A lone tryptophan sits in a loop of the energy transducer TonB from Pedobacter frigoris. Together with a nearby helix and strand, it forms the site this nanobody is modelled against.

Target sequence: MDAQRDSASGKVVLSFFVDADGTVDDVKVERGVYPSLDQEAVRVVQASRGWIPGKQRGVPVRVKYNIPISFNLHR

Starting nanobody: QVQLVESGGGSAQPGGSLRLSCAVSGSILGIISVGWFRQAPGKQRELVARIFRFIEHTNYADSVKGRFTISRDNGWNTVYLQSNSLKPEDSAVYYCNVIKPLPGTPSSDDYWGQGTQVTVSS

Co-folded model of the target and the binder:
């Protein structure tokens, strides 16, 4: 109940890098909701592909993202 | 398991607009992202735009930033590419792509539509 109720508006905040070649690495939970939701958020980000790398002066560079991952358990 | 059907392609004059649609059906639960790719004759297929489902984020290729906008309906049944200020170099077959996770792994599968032709007159 608490996990479902709390996570209905819950956002797992992850940090991760997108490397110059567009791959994702170093996925970390910065602010979690509860372990199973946090693990699923990490898995989703790790399974994500097709990121366009950040650029500095036109050159692809490794960029850190700090992004909330929204899970809609309800409504 | 996932079926993708693109539509909205066609001919445009330079500076014109087209709205591409990707109808997504089948097992859509767990979709990670939807992307638009394009391929011109003699060139490699390239990513144009991608919208991530659980991550509040979109990516655009530099060549289309400010001109193209990717969006979706609330149910993720249709993903759109609003293509404005079209140029002859935007002429290509446009493909919709879905990334869906493989169960129990950090890996994922690609699903592709049949493509829709966009032709911008020179």
């Amino acid at each position: 109940m608490d996990a479902q109720r709390d996570s209905a508006s819950g956002k797992v905040v992850l940090s991760f890098f997108v490397d110059a070649d567009g791959t994702v690495d170093d996925v970390k939970v910065e602010r979690g909701v509860y372990p199973s939701l946090d693990q699923e958020a990490v898995r989703v980000v790790q399974a994500s592909r097709g990121w366009i790398p950040g650029k500095q002066r036109g050159v692809p560079v490794r960029v850190k993202y700090n992004i909330p991952i929204s899970f809609n358990l309800h409504r | 398991q996932v079926q993708l059907v693109e539509s909205g392609g066609g001919s445009a004059q330079p500076g014109g607009s087209l709205r591409l649609s990707c109808a997504v059906s089948g097992s859509i639960l767990g979709i990670i992202s939807v992307g638009w790719f394009r391929q011109a004759p003699g060139k490699q297929r390239e990513l144009v735009a991608r919208i991530f489902r659980f991550i509040e984020h979109t990516n655009y290729a530099d060549s289309v930033k400010g001109r193209f906008t990717i969006s979706r309906d609330n149910g993720w049944n249709t993903v759109y590419l609003q293509s404005n200020s079209l140029k002859p170099e935007d002429s290509a077959v446009y493909y919709c792509n879905v990334i869906k996770p493989l169960p129990g792994t950090p890996s994922s599968d690609d699903y592709w539509g049949q493509g829709t032709q966009v032709t911008v007159s020179s």

All structures and binding effects here are computed predictions, not laboratory measurements. Numbering runs sequentially along each chain rather than by an antibody scheme, and residues belong to the nanobody unless marked as the target's.

At the start, F52, I55 and H57 of the CDR2 loop gather around the tryptophan, target W51, while CDR3 reaches target R43, A47 and R49. Each mutant is built on the best design so far, called the reference, and compared with it.

## Mutant 1: Two acidic residues

What happens with E56D + D110K, in CDR2 and CDR3?

Result: A large predicted loss, so the starting design remains the reference. D110 forms a salt bridge with target R49, whereas E56 only grazes target S70. The mutant cannot be placed confidently on the target. Putting a positive lysine opposite an arginine is the likely problem, although neither substitution is tested alone.

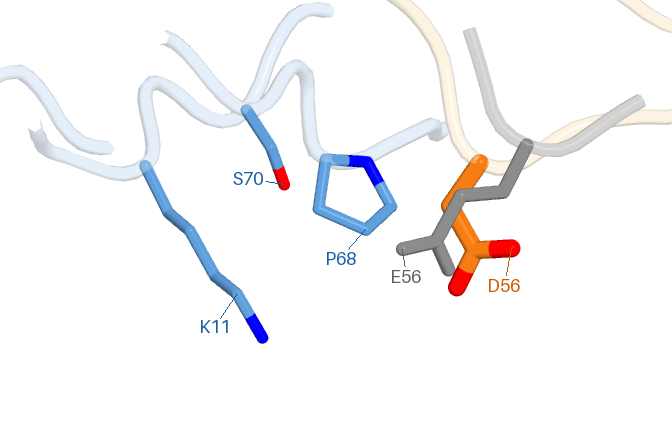
E56D, with the old side chain in gray, the new one in orange, and target K11, P68 and S70 in blue. These views use one predicted model apiece and draw its polar contacts as dashes; only those that persist from model to model count as bonds in the text.

## Mutant 2: One change in each CDR

How does I32N + H57V + P101L fare?

Result: It comes out far ahead in the prediction and becomes the reference. Where proline hardly reaches the target helix, L101 rests against target V44 and A47, a plausible hydrophobic gain. V57 keeps histidine's contacts with target W51 and Y65, and N32 keeps target S48 while letting go of A47. S108 loses hydrogen bonds involving backbone atoms, so the trio advances despite a cost, with no single substitution clearly responsible.

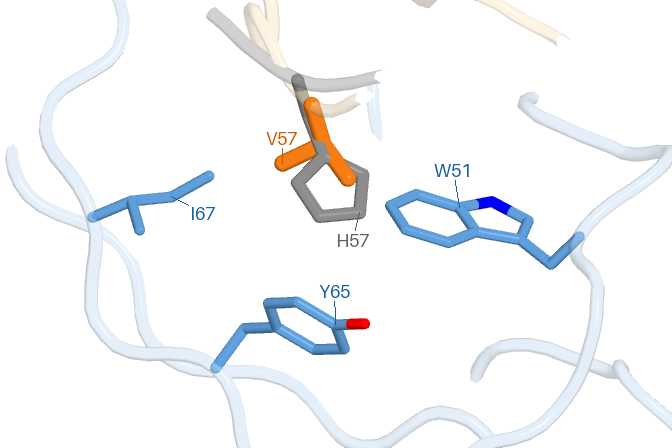
H57V beside target W51, Y65 and I67.

## Mutant 3: Polar partners of the loop

What does R50D + N59I + D110Y do?

Result: It is expected to reduce affinity sharply and is dropped. In the reference, R50 and N59 of CDR2 hydrogen-bond to the backbone of target G50 and I52, respectively, and D110 pairs with target R49. The replacements are poorly equipped for those bonds, which may be why no reliable binding arrangement emerges.

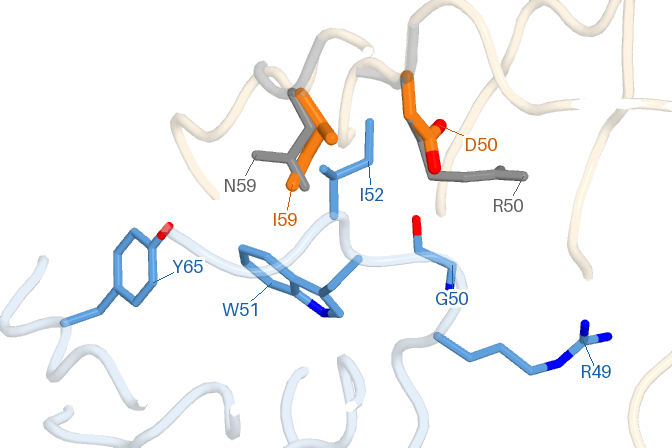
N59I and R50D overlaid on the earlier design's pose, near target R49, G50, W51 and I52.

## Mutant 4: Leucine, glycine and asparagine

And what about R50L + N59G + P103N?

Result: Another large predicted loss leaves the reference in place. The complex is again uncertain, this time with D110 intact. Since P103 in CDR3 only brushes target R43, suspicion falls on positions 50 and 59, where leucine and glycine offer no side-chain hydrogen bonds to the target loop.

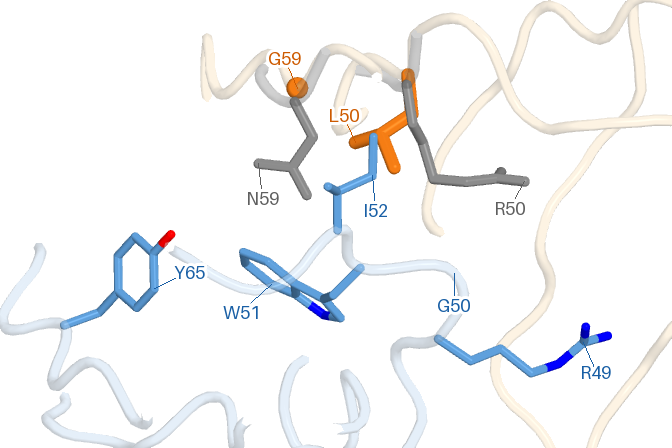
N59G and R50L superimposed on the earlier pose, with target G50, W51 and I52.

## Mutant 5: Size and charge in CDR3

How does the interface respond to I99W + G104D?

Result: The pair falls far behind in the prediction and is not kept. I99 lies against target R49, and G104 skims target R43. Tryptophan may be too bulky, or aspartate may restrict a bend that glycine allows. Without a trustworthy model of the mutant complex, both remain guesses.

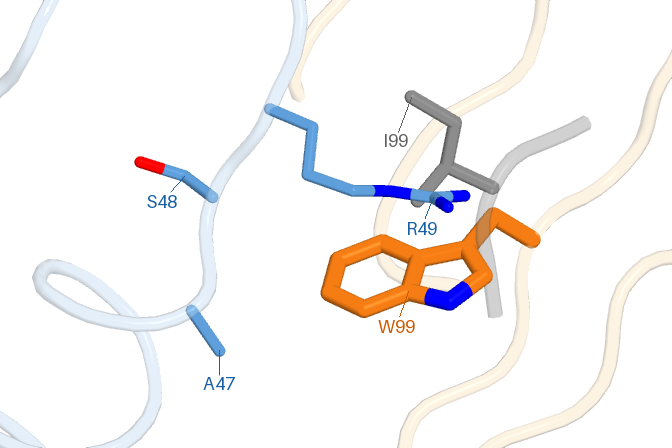
I99W next to target A47, S48 and R49.

## Mutant 6: CDR1 and a serine

Where does I31T + N32L + S107D land?

Result: Behind in the prediction, so the reference stands. L32 trades asparagine's contact with target S48 for target V44 and A47, while positions 31 and 107 have no steady partner before or after. L101 adds a contact with target R43, and S108 regains its lost hydrogen bonds. These contacts do not explain the setback.

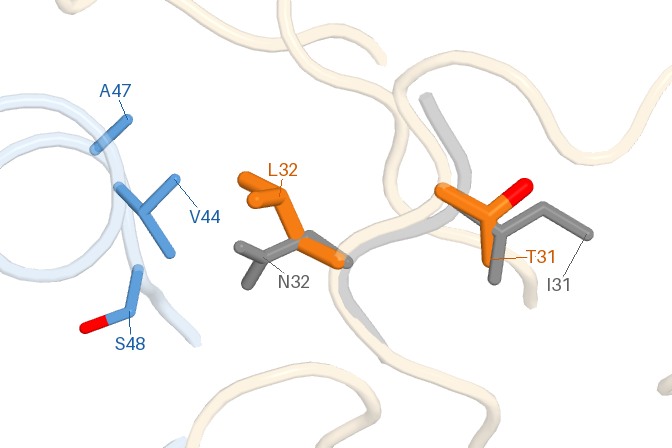
N32L and I31T with target V44, A47 and S48.

## Mutant 7: Branched side chains in CDR3

What follows from I99V + L102I + P106V?

Result: A large predicted gain, and all three substitutions carry forward. V106 settles against target A47, which proline scarcely reaches. V99 still leans on target R49, and I102 preserves a hydrogen bond from its backbone to target R43. Over in CDR1, N32 gains a hydrogen bond to the backbone of target V44. Together, the changes may seat the nanobody more snugly on the helix.

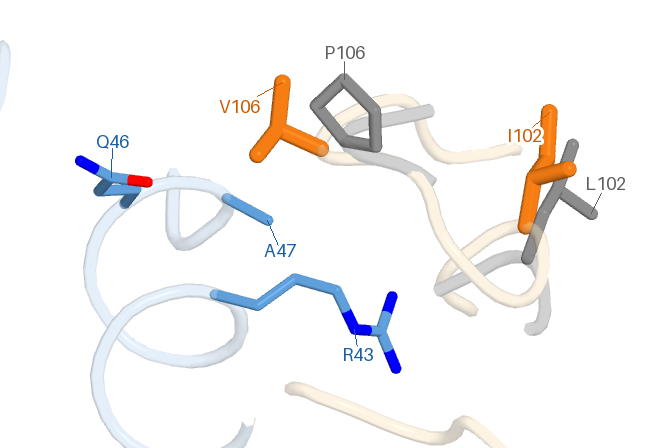
P106V and L102I alongside target R43, Q46 and A47.

## Mutant 8: Near the two arginines

What is the effect of V99D + T105S?

Result: Predicted affinity drops steeply, and the reference is retained. An aspartate near target R49 might look attractive, but D99 loses valine's contact and forms no steady salt bridge. S105 loses the bond from its backbone to target R43. N32 also leaves target S48, and L101 and V106 leave target A47, suggesting a disturbance that spreads beyond the substituted positions.

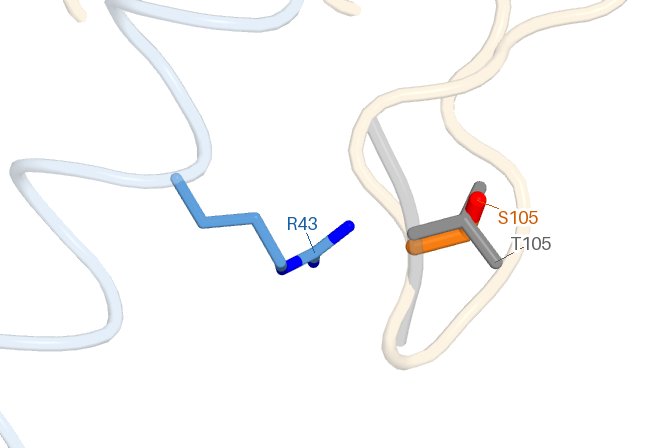
T105S near target R43.

## Mutant 9: A pair of glutamates

How does F52E + T105E compare?

Result: It comes out far behind in the prediction and is set aside. In the reference, F52 lies against target S48 and W51, and the T105 backbone bonds to target R43. The mutant has no dependable placement. Exchanging an aromatic ring for a charge beside the tryptophan is a plausible cause, though E105 may contribute.

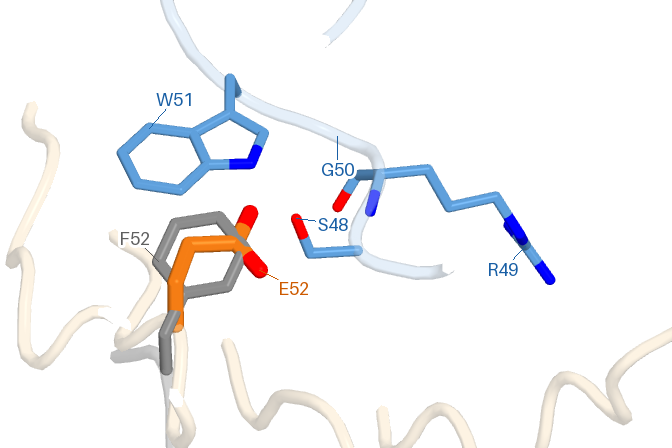
F52E laid onto the earlier pose, beside target S48, R49, G50 and W51.

## Mutant 10: Smaller residues in CDR2

What comes of F54V + E56G?

Result: The pair is expected to enhance affinity and becomes the reference. V54 holds on to target V44 but gives up phenylalanine's contact with target F71. G56 loses glutamate's faint touch on target S70. The contacts offer no clear reason for the gain, though glycine might let the CDR2 turn relax.

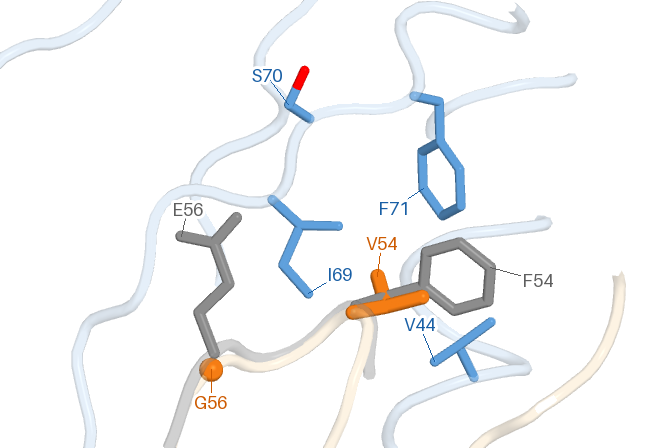
F54V and E56G with target V44, I69, S70 and F71.

## Mutant 11: Facing loop and helix

Which way does N59H + T105V + V106I go?

Result: It brings a large predicted loss and is discarded. H59 touches target W51 and I52 but lacks asparagine's hydrogen bond to the latter's backbone. V105 keeps its backbone bond to target R43, and I106 reaches target Q46 as well as A47. Elsewhere, N32 loses its bond to target V44, and V99 parts from target R49. The added packing apparently cannot make up for these losses.

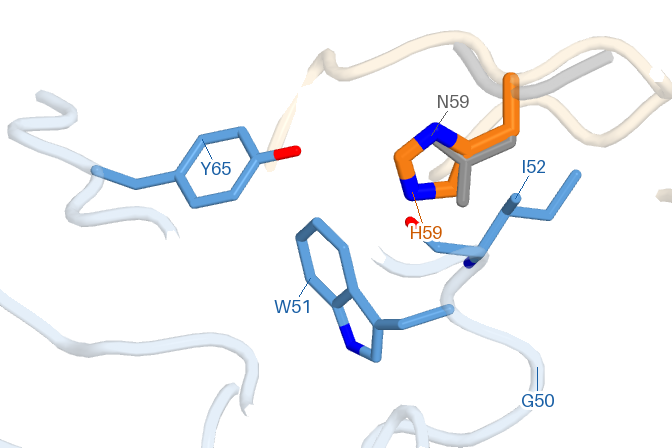
N59H among target G50, W51, I52 and Y65.

## Mutant 12: Hydrophobic shapes

What does the prediction make of I55V + V57I + L101Y?

Result: A large predicted loss, with no change of reference. V55 stays on target W51 but exchanges target V45 and I67 for I69, while I57 picks up target I67. Y101 meets target R43 instead of V44 and A47, and V106 also loses target A47. Poorer coverage of the helix's nonpolar face is a reasonable explanation.

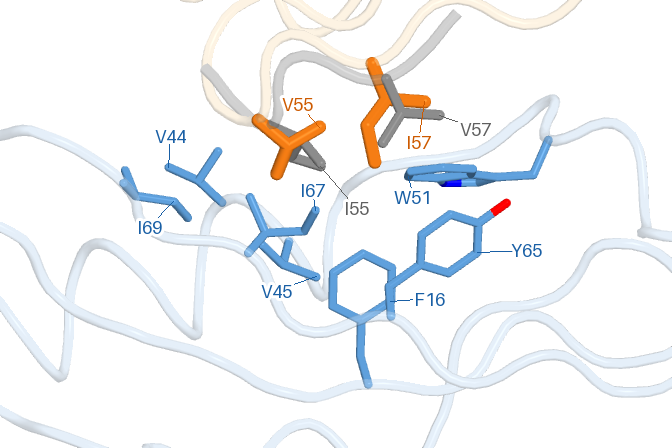
I55V and V57I amid target V45, W51, Y65, I67 and I69.

## Mutant 13: Moving the hydroxyls

How does T105I + V106T + S108G turn out?

Result: It finishes about level in the prediction, and the reference stays. I105 keeps the backbone bond to target R43, and T106, similar in shape to valine, touches target A47 and now R43. G108 uses its backbone to bond with target R49, standing in for serine. Bonds made through the backbone may explain this tolerance for different side chains.

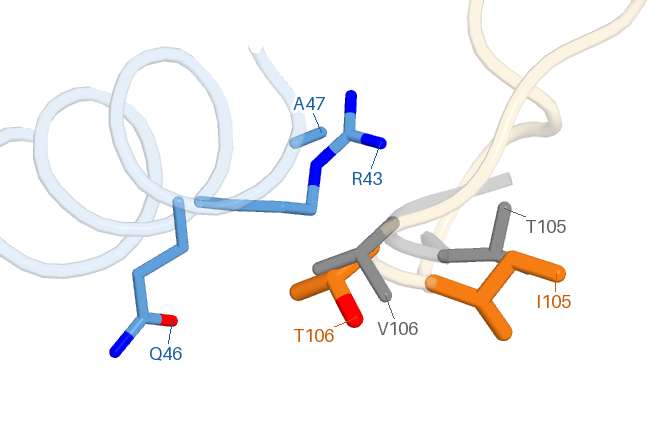
V106T and T105I by target R43, Q46 and A47.

## Mutant 14: Three aromatic rings

What happens with N32Y + V54F + D109Y?

Result: The trio is expected to reduce affinity greatly and is not adopted. No convincing complex emerges. In the reference, N32 bonds to the backbone of target V44 and touches target S48, V54 meets target V44, and D109 grazes target R49. Earlier references accommodate F54, so the tyrosines are likelier culprits, perhaps through crowding at position 32.

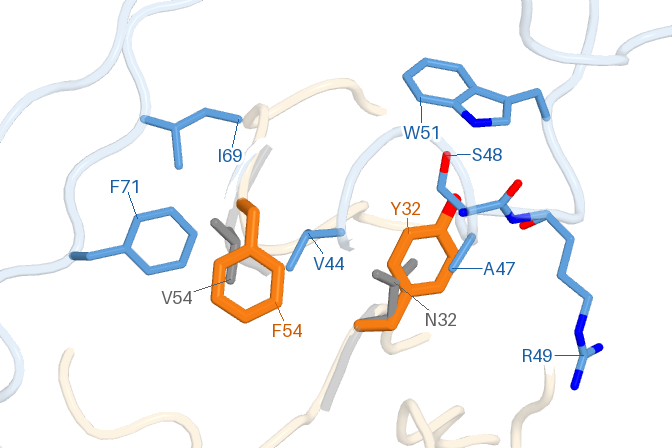
N32Y and V54F overlaid on the earlier pose, with target V44, A47, S48 and F71.

## Mutant 15: Revisiting starting residues

What if V57H + V99I + V106P restores three original residues?

Result: The mutant trails far behind in the prediction, so the valines stay. H57 keeps target W51 and Y65 and adds I67, and I99 still meets target R49. P106, however, nearly loses target A47, and N32's bond to target V44 disappears. This mirrors mutant 7 and points toward position 106 without isolating it.

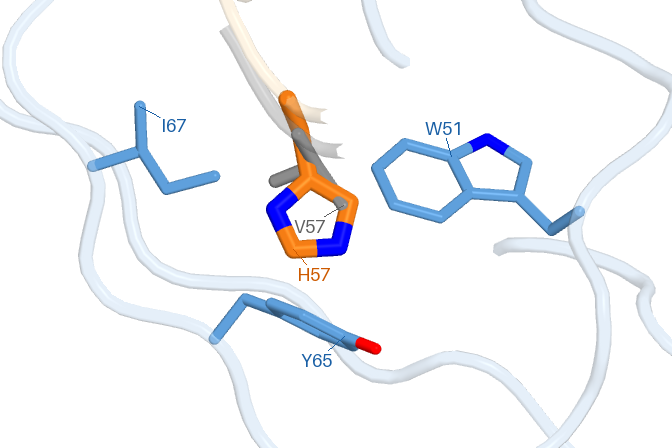
V57H against target W51, Y65 and I67.

## Mutant 16: Polarity in CDR2

How does V54T + I55Q + N59G fare?

Result: The predicted loss is large, and the reference holds. V54 and I55 cover a hydrophobic patch of target V44, V45, W51 and I67, while N59 bonds to the backbone of target I52. The mutant's position on the target is unresolved, plausibly because it puts polar groups on that patch while removing asparagine's bond.

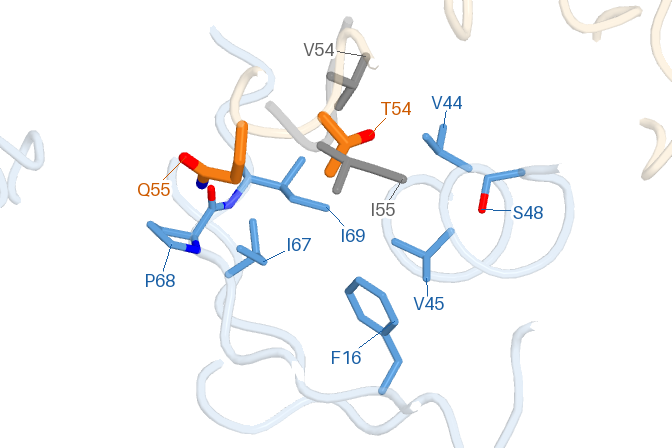
I55Q and V54T superimposed on the earlier pose, near target F16, V44, V45, I67 and I69.

## What this target wants

The best design is mutant 10, far ahead of the start in the prediction and with a confidently modelled interface. It carries I32N + F54V + E56G + H57V + I99V + P101L + L102I + P106V.

Final nanobody: QVQLVESGGGSAQPGGSLRLSCAVSGSILGINSVGWFRQAPGKQRELVARIFRVIGVTNYADSVKGRFTISRDNGWNTVYLQSNSLKPEDSAVYYCNVVKLIPGTVSSDDYWGQGTQVTVSS

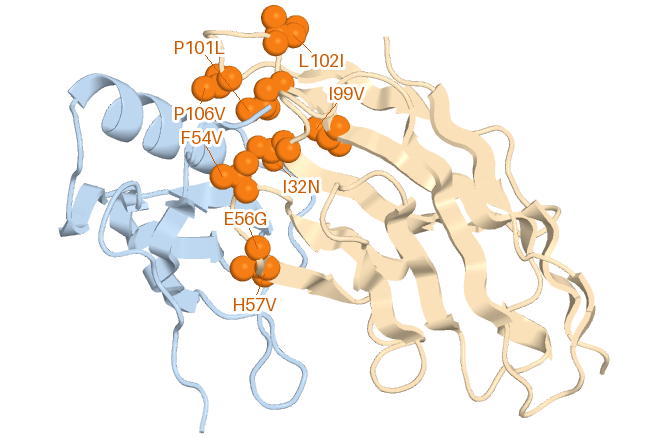
The whole final complex, with the target in pale blue, the nanobody in pale orange, and side chains that differ from the start as orange spheres.

Because every mutant combines substitutions, preferences at single positions are inferences. The predictions favor a hydrophobic cluster of F52, I55 and V57 around target W51, and modest aliphatic side chains at 54, 101 and 106 over target V44 and A47. Threonine also appears tolerable at 106.

Around that core, they favor specific polar partners: N32, R50 and N59 for the backbone of target V44, G50 and I52, and aspartates at 110 and framework position 62 for target R49 and K55. A small nonpolar residue at 99 suits the flank of target R49, while positions 102 and 105 hold target R43 through their backbones.

The predictions disfavor combinations that strip out those polar partners, put charged or polar groups at 52, 55 or 99, add bulky rings at 32, 99 or 101, or return proline to 106.